The target is a DNA-binding MarR family transcriptional regulator from Leptospiraceae.

Target sequence: MFLLDDQIGFNLNRVALLFRRELIRCLKDFQLSPEQWQVLAMLWQKGTLSQKQIIELTLQDAPSASKMIRRMKLAGLIQIEVSKLDKRSTLISLSAKGKSLEKVLPKKILLHFDPILSTMPEKNRKTFLILLKQFRMVFGDEVKR

Starting minibinder sequence: MSEEKKKKLEKLKKKLEKLNDEFDEAADEYLKARRKGGKGLEKVRKMLEELFKDFDEGIKESKDFKELRDIFRLFRIAAKSILKQ

Folding the sequences together gives this model.
Amino acid sequence: MFLLDDQIGFNLNRVALLFRRELIRCLKDFQLSPEQWQVLAMLWQKGTLSQKQIIELTLQDAPSASKMIRRMKLAGLIQIEVSKLDKRSTLISLSAKGKSLEKVLPKKILLHFDPILSTMPEKNRKTFLILLKQFRMVFGDEVKR
Amino acid sequence: MSEEKKKKLEKLKKKLEKLNDEFDEAADEYLKARRKGGKGLEKVRKMLEELFKDFDEGIKESKDFKELRDIFRLFRIAAKSILKQ
């Protein structure tokens, strides 16, 4: 008998949607989308990103990524320049405002999610993360951390 | 920019760094208090209330420094958001 609740795809998609809903609630006070949060987080780690790297990170199409990048610039979160290595590409880096968010956002997100995630035993959460990373490789995910 | 303004800017940047360290401590203590069933939460809430006030003063003191003022505002938002939890 086909049971939807037994399907990996159904459960994976449903968990992703539930997590996204909660992340939107968490980021609301900062007027950030989940995708903008991902870009900021990667910029804190890497310093600069190309638009191609942002598309690979967020899995957005090019027009959507371009619009988001423009909105982030207008919000004063990032700076955009033409790449000296490839004049057709743009390089994105953090503004002072975008840099300062590294000092507040990770803590806010941790505190928001801790009471939610702690209902699952820590051992299970660690195993789940390992399996999630393996599952990303099953789909050929190329994003490096 | 005058030398007087440069000195004020550096003083405010140092104040922000100090308050950022205190914010990190308060956030960590909040998490610990939550995991201990709320024991010590009142002390942490007072720390965050003081930080909220200090960030608010930083906003006023950085009136002439837009980017710095915006950073103080972000920290004030974060402190308030945690207090609402």

Every structure and binding outcome here is computed rather than measured.

## Design 1: N20W and I71Y

Is complex formation with the target favoured or disfavoured by N20W with I71Y?

Result: Disfavoured, the prediction says. In the starting design, our first parent, binder Asn20 rests against target Lys103 and binder Ile71 against target Ser100. Two large rings may crowd these spots, but the variant has no reliable placement, and neither change can be blamed alone. Both are dropped.

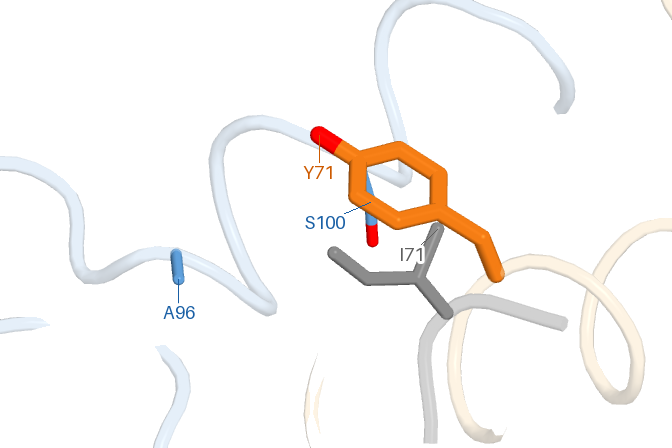
I71Y beside target Ala96 and Ser100, with the old side chain gray, the new one orange and target residues blue. Dashes in these pictures mark polar contacts in a single prediction; the text goes by what most predictions agree on, which may be fewer bonds.

## Design 2: A78Y

Does the A78Y variant enhance binding to the target?

Result: No, it greatly reduces predicted binding. Ala78, on the binder's third helix, nestles against target Phe30 and Val104. With tyrosine the complex becomes uncertain, probably because the ring needs more room than this hydrophobic patch offers. Alanine stays.

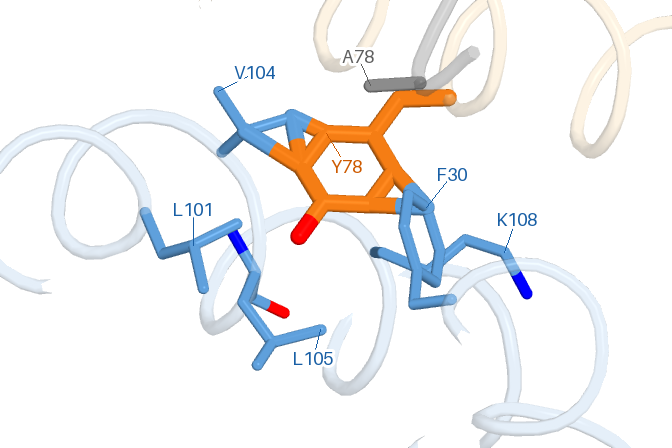
A78Y among target Phe30, Leu101, Val104, Leu105 and Lys108.

## Design 3: K39G

Is K39G harmful or helpful?

Result: Neither, apparently; predicted binding is about the same. Binder position 39 lies in a loop, where neither lysine nor glycine keeps contact with the target, so there seems little to lose or gain. The parent stands.

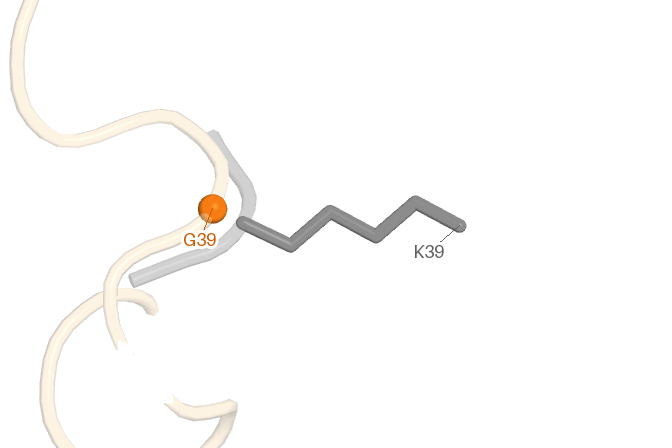
K39G, with no target residue near enough to draw.

## Design 4: L74F

Is complex formation favoured or disfavoured by L74F?

Result: Neither; modelled formation is essentially unaffected. Binder Leu74, in the third helix, touches target Lys97 and Leu101, and phenylalanine also reaches target Phe30, Ser100 and Val104. Elsewhere, contacts are traded: binder Phe23 gains target Lys107, for example, while binder Asn20 loses target Lys103. A wider reach need not be a better fit, and the change is not kept.

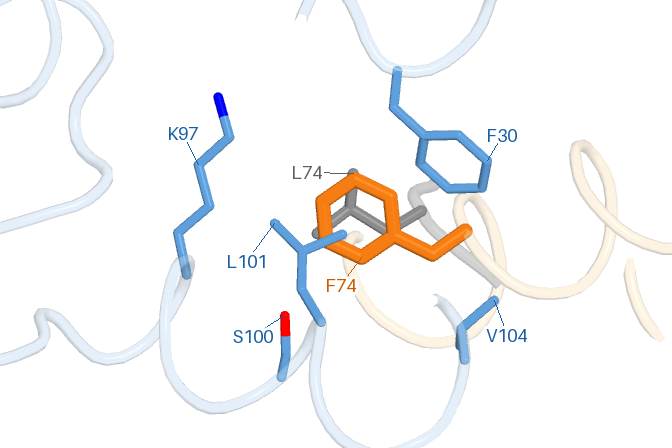
L74F among target Phe30, Lys97, Ser100, Leu101 and Val104.

## Design 5: S81M

Does the S81M variant enhance binding?

Result: No, predicted binding falls sharply. Binder Ser81, late in the third helix, sits against target Lys108 and hydrogen-bonds to it. Methionine removes the hydroxyl and adds bulk, either of which could explain why no convincing complex emerges. Serine stays.

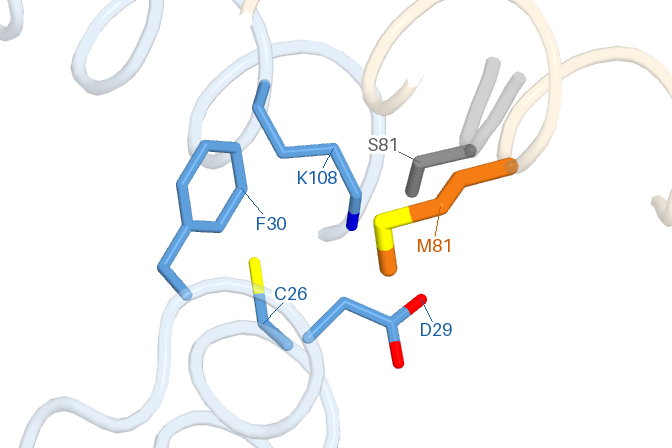
S81M near target Cys26, Asp29, Phe30 and Lys108.

## Design 6: A78R

Is A78R harmful or helpful?

Result: Very harmful, by the prediction. The binder's small methyl group against target Phe30 and Val104 becomes a long, charged side chain, and the binder's placement is left in doubt. Burying a charge is costly, but uncharged tyrosine also fares badly, so size is the likelier common cause. The parent is unchanged.

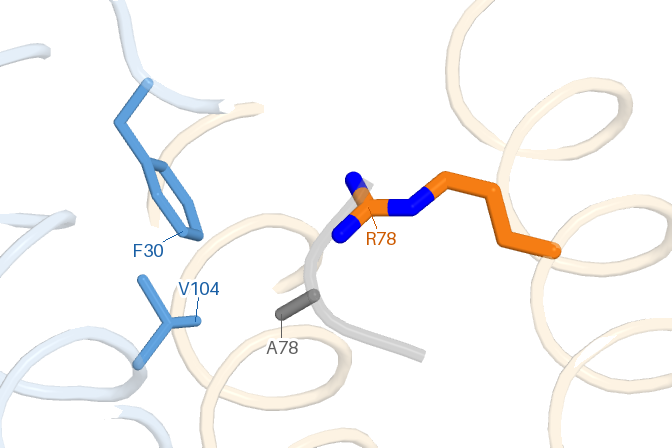
A78R laid onto the parent's pose, beside target Phe30 and Val104.

## Design 7: F75W

Is complex formation favoured or disfavoured by F75W?

Result: Disfavoured, as modelled. Binder Phe75, in the third helix, lies against target Lys103 and Val104. Tryptophan is also aromatic, but its double ring may be too broad here, though the variant's structure is too uncertain to show this. Phenylalanine is retained.

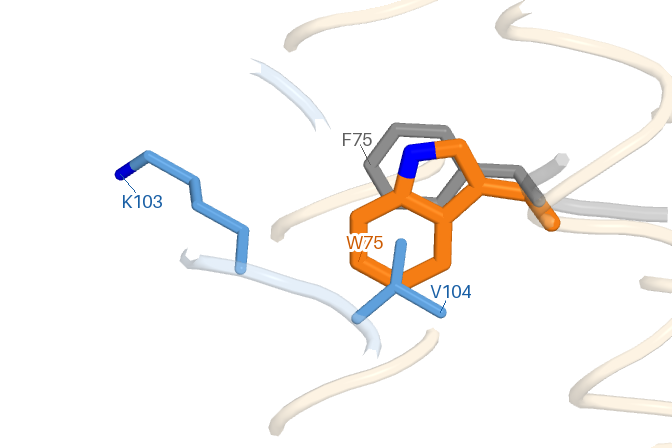
F75W beside target Lys103 and Val104.

## Design 8: Y30Q

Does the Y30Q variant enhance binding?

Result: No, binding is predicted to be much weaker. Tyr30, on the binder's first helix, leans on target Leu111, whereas the glutamine variant finds no dependable position. A flexible amide is presumably a poor substitute for tyrosine beside a leucine. The change is discarded.

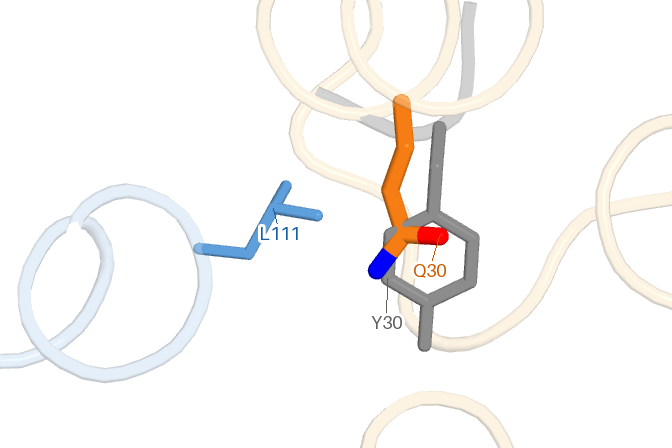
Y30Q beside target Leu111.

## Design 9: L74V

Is L74V harmful or helpful?

Result: Helpful, apparently, with a large predicted gain. Valine keeps leucine's contacts with target Lys97 and Leu101 and adds target Val104, while binder Asp70 now meets target Lys97. Since phenylalanine also reaches Val104 without benefit, valine's compact shape may be what matters, perhaps letting the helix settle closer. This design becomes the parent.

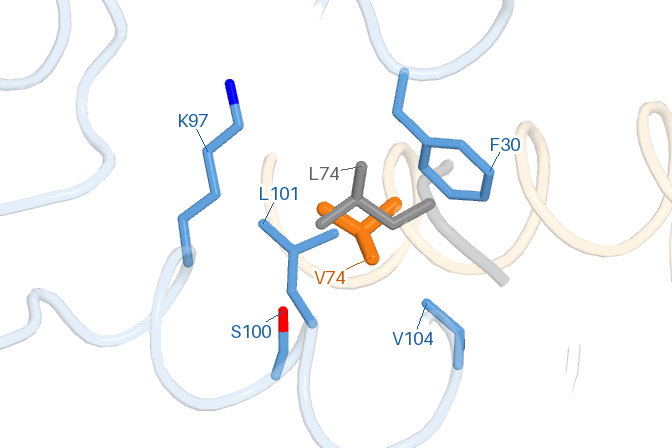
L74V among target Phe30, Lys97, Ser100, Leu101 and Val104.

## Design 10: I77N and S81H

Is complex formation favoured or disfavoured by I77N with S81H?

Result: Strongly disfavoured in the prediction. In the parent's third helix, Ile77 covers target Asp29 and Phe30, and Ser81 hydrogen-bonds to target Asp29 and Lys108. The variant cannot be placed with confidence. Lost hydrophobic surface at 77 and added bulk at 81 could both contribute, and neither change is kept.

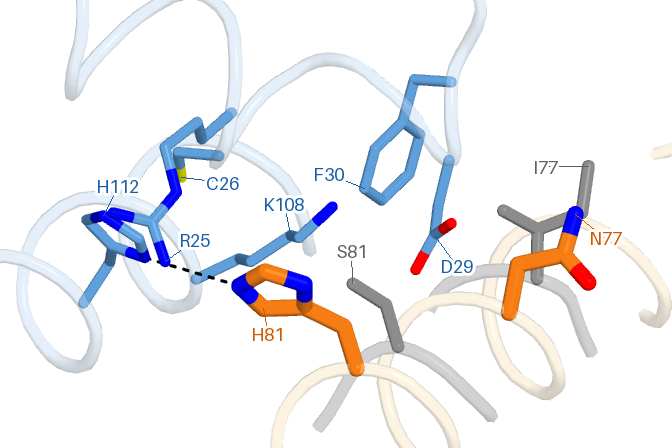
I77N and S81H near target Asp29, Phe30, Lys108 and His112.

## Design 11: D28A and E67R

Does the variant with D28A and E67R enhance binding?

Result: No, it greatly reduces computed binding. Alanine removes the salt bridge from Asp28, on the binder's first helix, to target Lys107. On the binder's third helix, Arg67 touches target Ala96 as Glu67 does in the parent. Binder Asp70 loses target Lys97, while binder Phe23 gains target Lys107. Both changes make the binder more positive opposite a lysine-rich surface, a plausible penalty that we cannot divide between them. The parent stands.

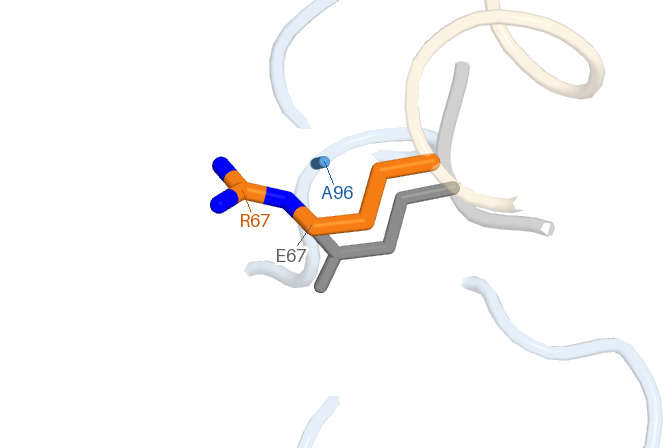
E67R beside target Ala96.

## Design 12: S81H

Is S81H on its own harmful or helpful?

Result: Harmful, with a large predicted loss. Histidine replaces the binder serine that hydrogen-bonds to target Asp29 and Lys108, and no trustworthy arrangement results even with binder Ile77 intact. Taken with methionine, this suggests a tight polar site that suits a small side chain. Serine again stays.

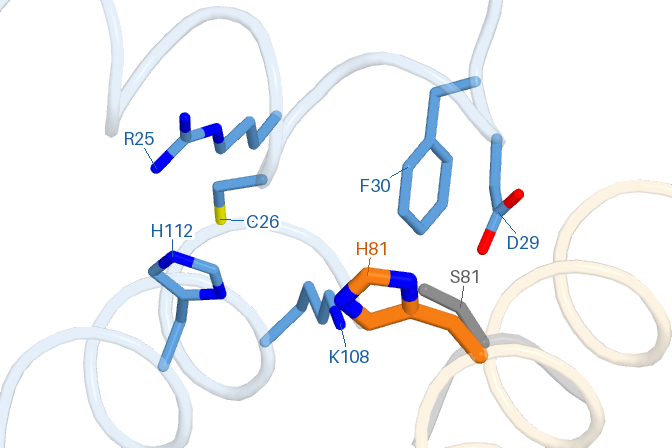
S81H laid onto the parent's pose, near target Asp29, Phe30, Lys108 and His112.

## Design 13: A78I

Is complex formation favoured or disfavoured by A78I?

Result: Heavily disfavoured, as computed. Isoleucine is hydrophobic, like the target Phe30 and Val104 that binder Ala78 touches, yet it leaves the binding geometry unresolved. Aromatic, charged and aliphatic replacements all do badly, which points to lack of space. Alanine is retained.

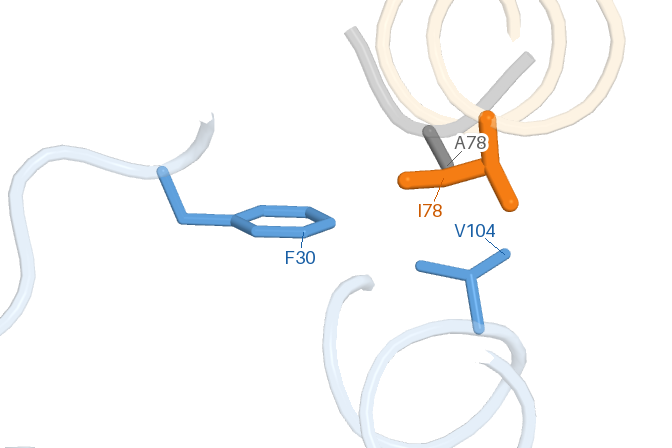
A78I beside target Phe30 and Val104.

## Design 14: N20E

Does the N20E variant enhance binding?

Result: Yes, it enhances predicted binding. Asn20, in the parent's first helix, only grazes target Lys103, while glutamate lies against that lysine and forms a salt bridge with it. Binder Ser81 also gains contact with target Phe30. Extra reach and a complementary charge probably explain the gain. N20E joins L74V in the parent.

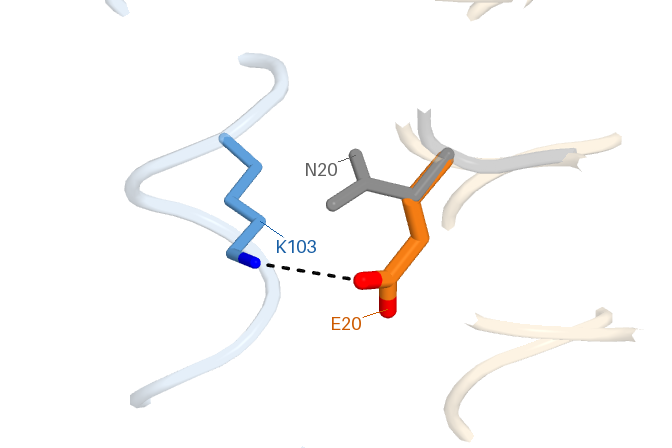
N20E beside target Lys103.

## Design 15: V74M

Is V74M harmful or helpful?

Result: Harmful, apparently; expected binding drops steeply. Methionine keeps target Lys97 and Leu101 but gives up valine's contact with target Val104. Binder Phe23 also loses Val104, and binder Ser81 no longer fits against target Asp29 and Phe30. The longer chain may disturb how the helices sit. Valine stays.

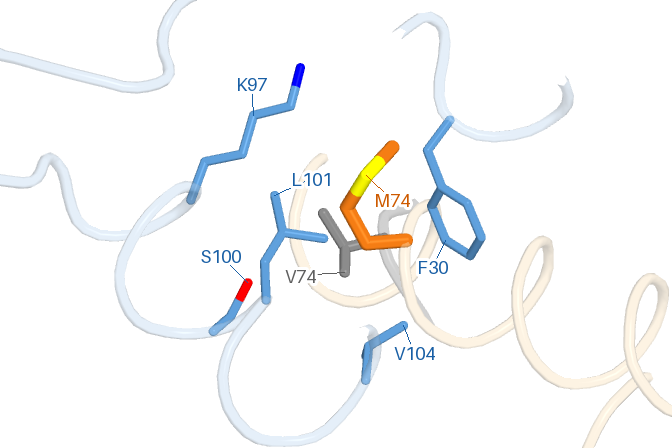
V74M among target Phe30, Lys97, Ser100, Leu101 and Val104.

## Design 16: R34Q and E67D

Is complex formation favoured or disfavoured by R34Q with E67D?

Result: Favoured, the prediction says. On the binder's first helix, Arg34 merely brushes target Leu111 and Pro115, whereas Gln34 hydrogen-bonds to the Leu111 backbone and rests on Pro115. Binder Asp67 keeps glutamate's charge and its contact with target Ala96. Binder Arg35 also gains packing against target Asp114, and binder Gln85 a hydrogen bond to target Lys108. Position 34 shows the clearer local difference, but neither change is tested alone. Both enter the parent.

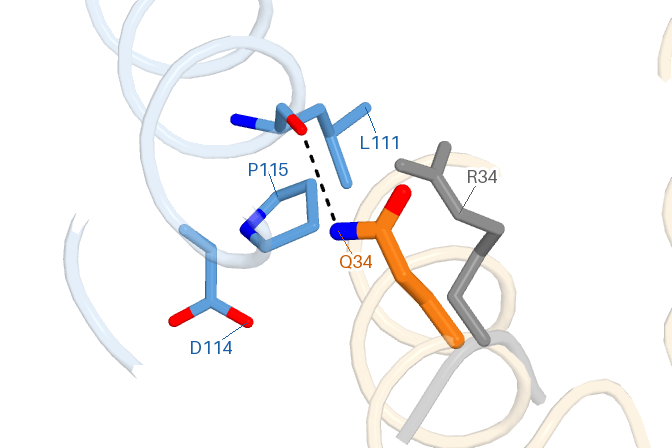
R34Q near target Leu111, Asp114 and Pro115.

## Design 17: D24G

Does the D24G variant enhance binding?

Result: No, predicted binding is about the same. Binder Asp24, in the first helix, lies against target Lys107 and forms a salt bridge with it, while glycine hardly reaches it. The contacts do not explain why this loss is tolerated. The parent keeps aspartate.

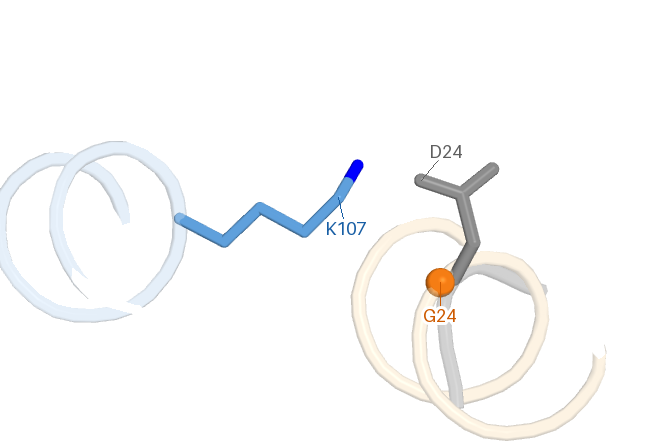
D24G beside target Lys107.

## Design 18: Y30F and K84M

Is Y30F with K84M harmful or helpful?

Result: Very harmful, as modelled. In the parent, Tyr30 touches target Leu111, and Lys84, at the end of the third helix, forms a salt bridge with target Asp29. The variant sits differently, and neither new residue holds a steady contact. The missing hydroxyl, the missing charge or both may be responsible. Neither change is kept.

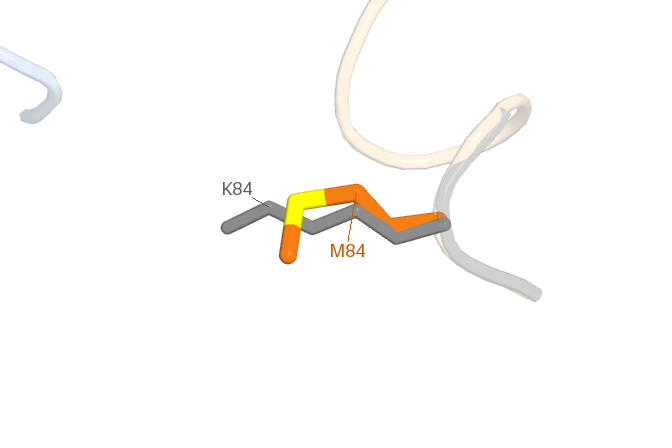
K84M with the parent laid onto the new pose and no target residue near enough to draw.

## Design 19: I82Y

Is complex formation favoured or disfavoured by I82Y?

Result: Strongly disfavoured, by the prediction. Binder Ile82, in the third helix, rests on target Leu111, but tyrosine meets target Ala62 and Pro63 instead. Binder Asp24 and Ala27 lose their packing against target Lys107, as does binder Arg35 against target Asp114. The ring probably fits poorly in isoleucine's place and unsettles the first helix too. The parent stands.

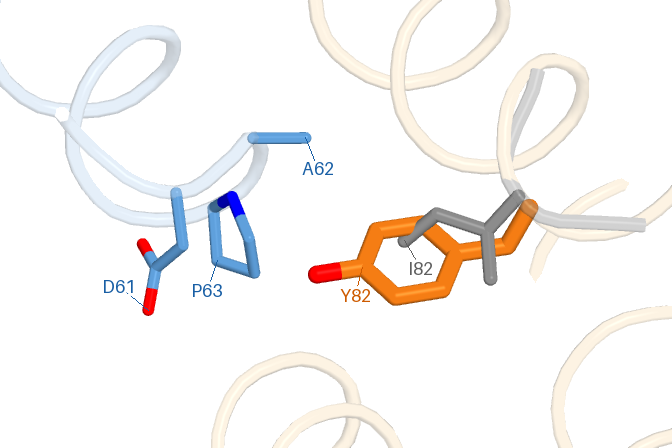
I82Y near target Asp61, Ala62 and Pro63, with the parent laid onto the new pose.

## What does this target want?

The best design overall is design 16, which carries N20E, R34Q, E67D and L74V. Its modelled interface is confident, and it is predicted to bind far better than the start.

Final sequence: MSEEKKKKLEKLKKKLEKLEDEFDEAADEYLKAQRKGGKGLEKVRKMLEELFKDFDEGIKESKDFKDLRDIFRVFRIAAKSILKQ

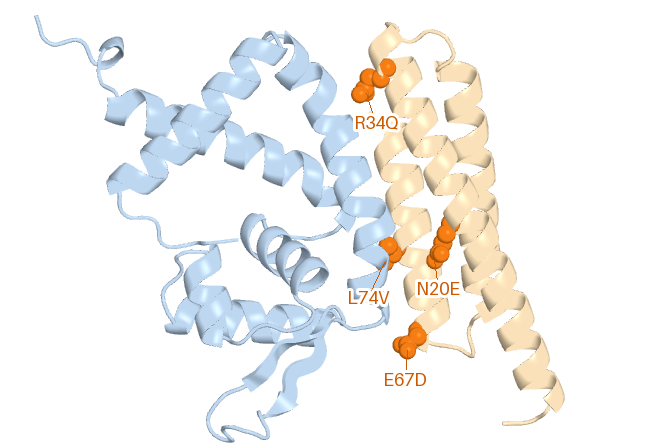
The final complex, with the target pale blue, the binder pale orange and the side chains changed by N20E, R34Q, E67D and L74V as orange spheres.

The predictions favour a closely fitted hydrophobic centre. Against the target's Phe30, Leu101 and Val104 patch, they prefer compact valine at binder position 74, phenylalanine over tryptophan at 75, and small alanine at 78, with binder Phe23 and Ile77 alongside. Binder Tyr30 and Ile82 are worth preserving against target Leu111, as is small, polar Ser81 between target Asp29 and Lys108.

Around that centre, they favour complementary polar groups, most clearly binder Glu20 opposite target Lys103. Binder Gln34, bonded to the target backbone, and Asp67 are supported only as a pair. Binder Arg35 and Lys84 form salt bridges with target Asp114 and Asp29, though neither is tested alone, and binder Asp24 shows that a modelled salt bridge can be dispensable.

Above all, the predictions argue against extra bulk at binder positions 78, 81 and 82 and against methionine at 74. More tentatively, they warn against making the binder more positive where it faces the target's lysines.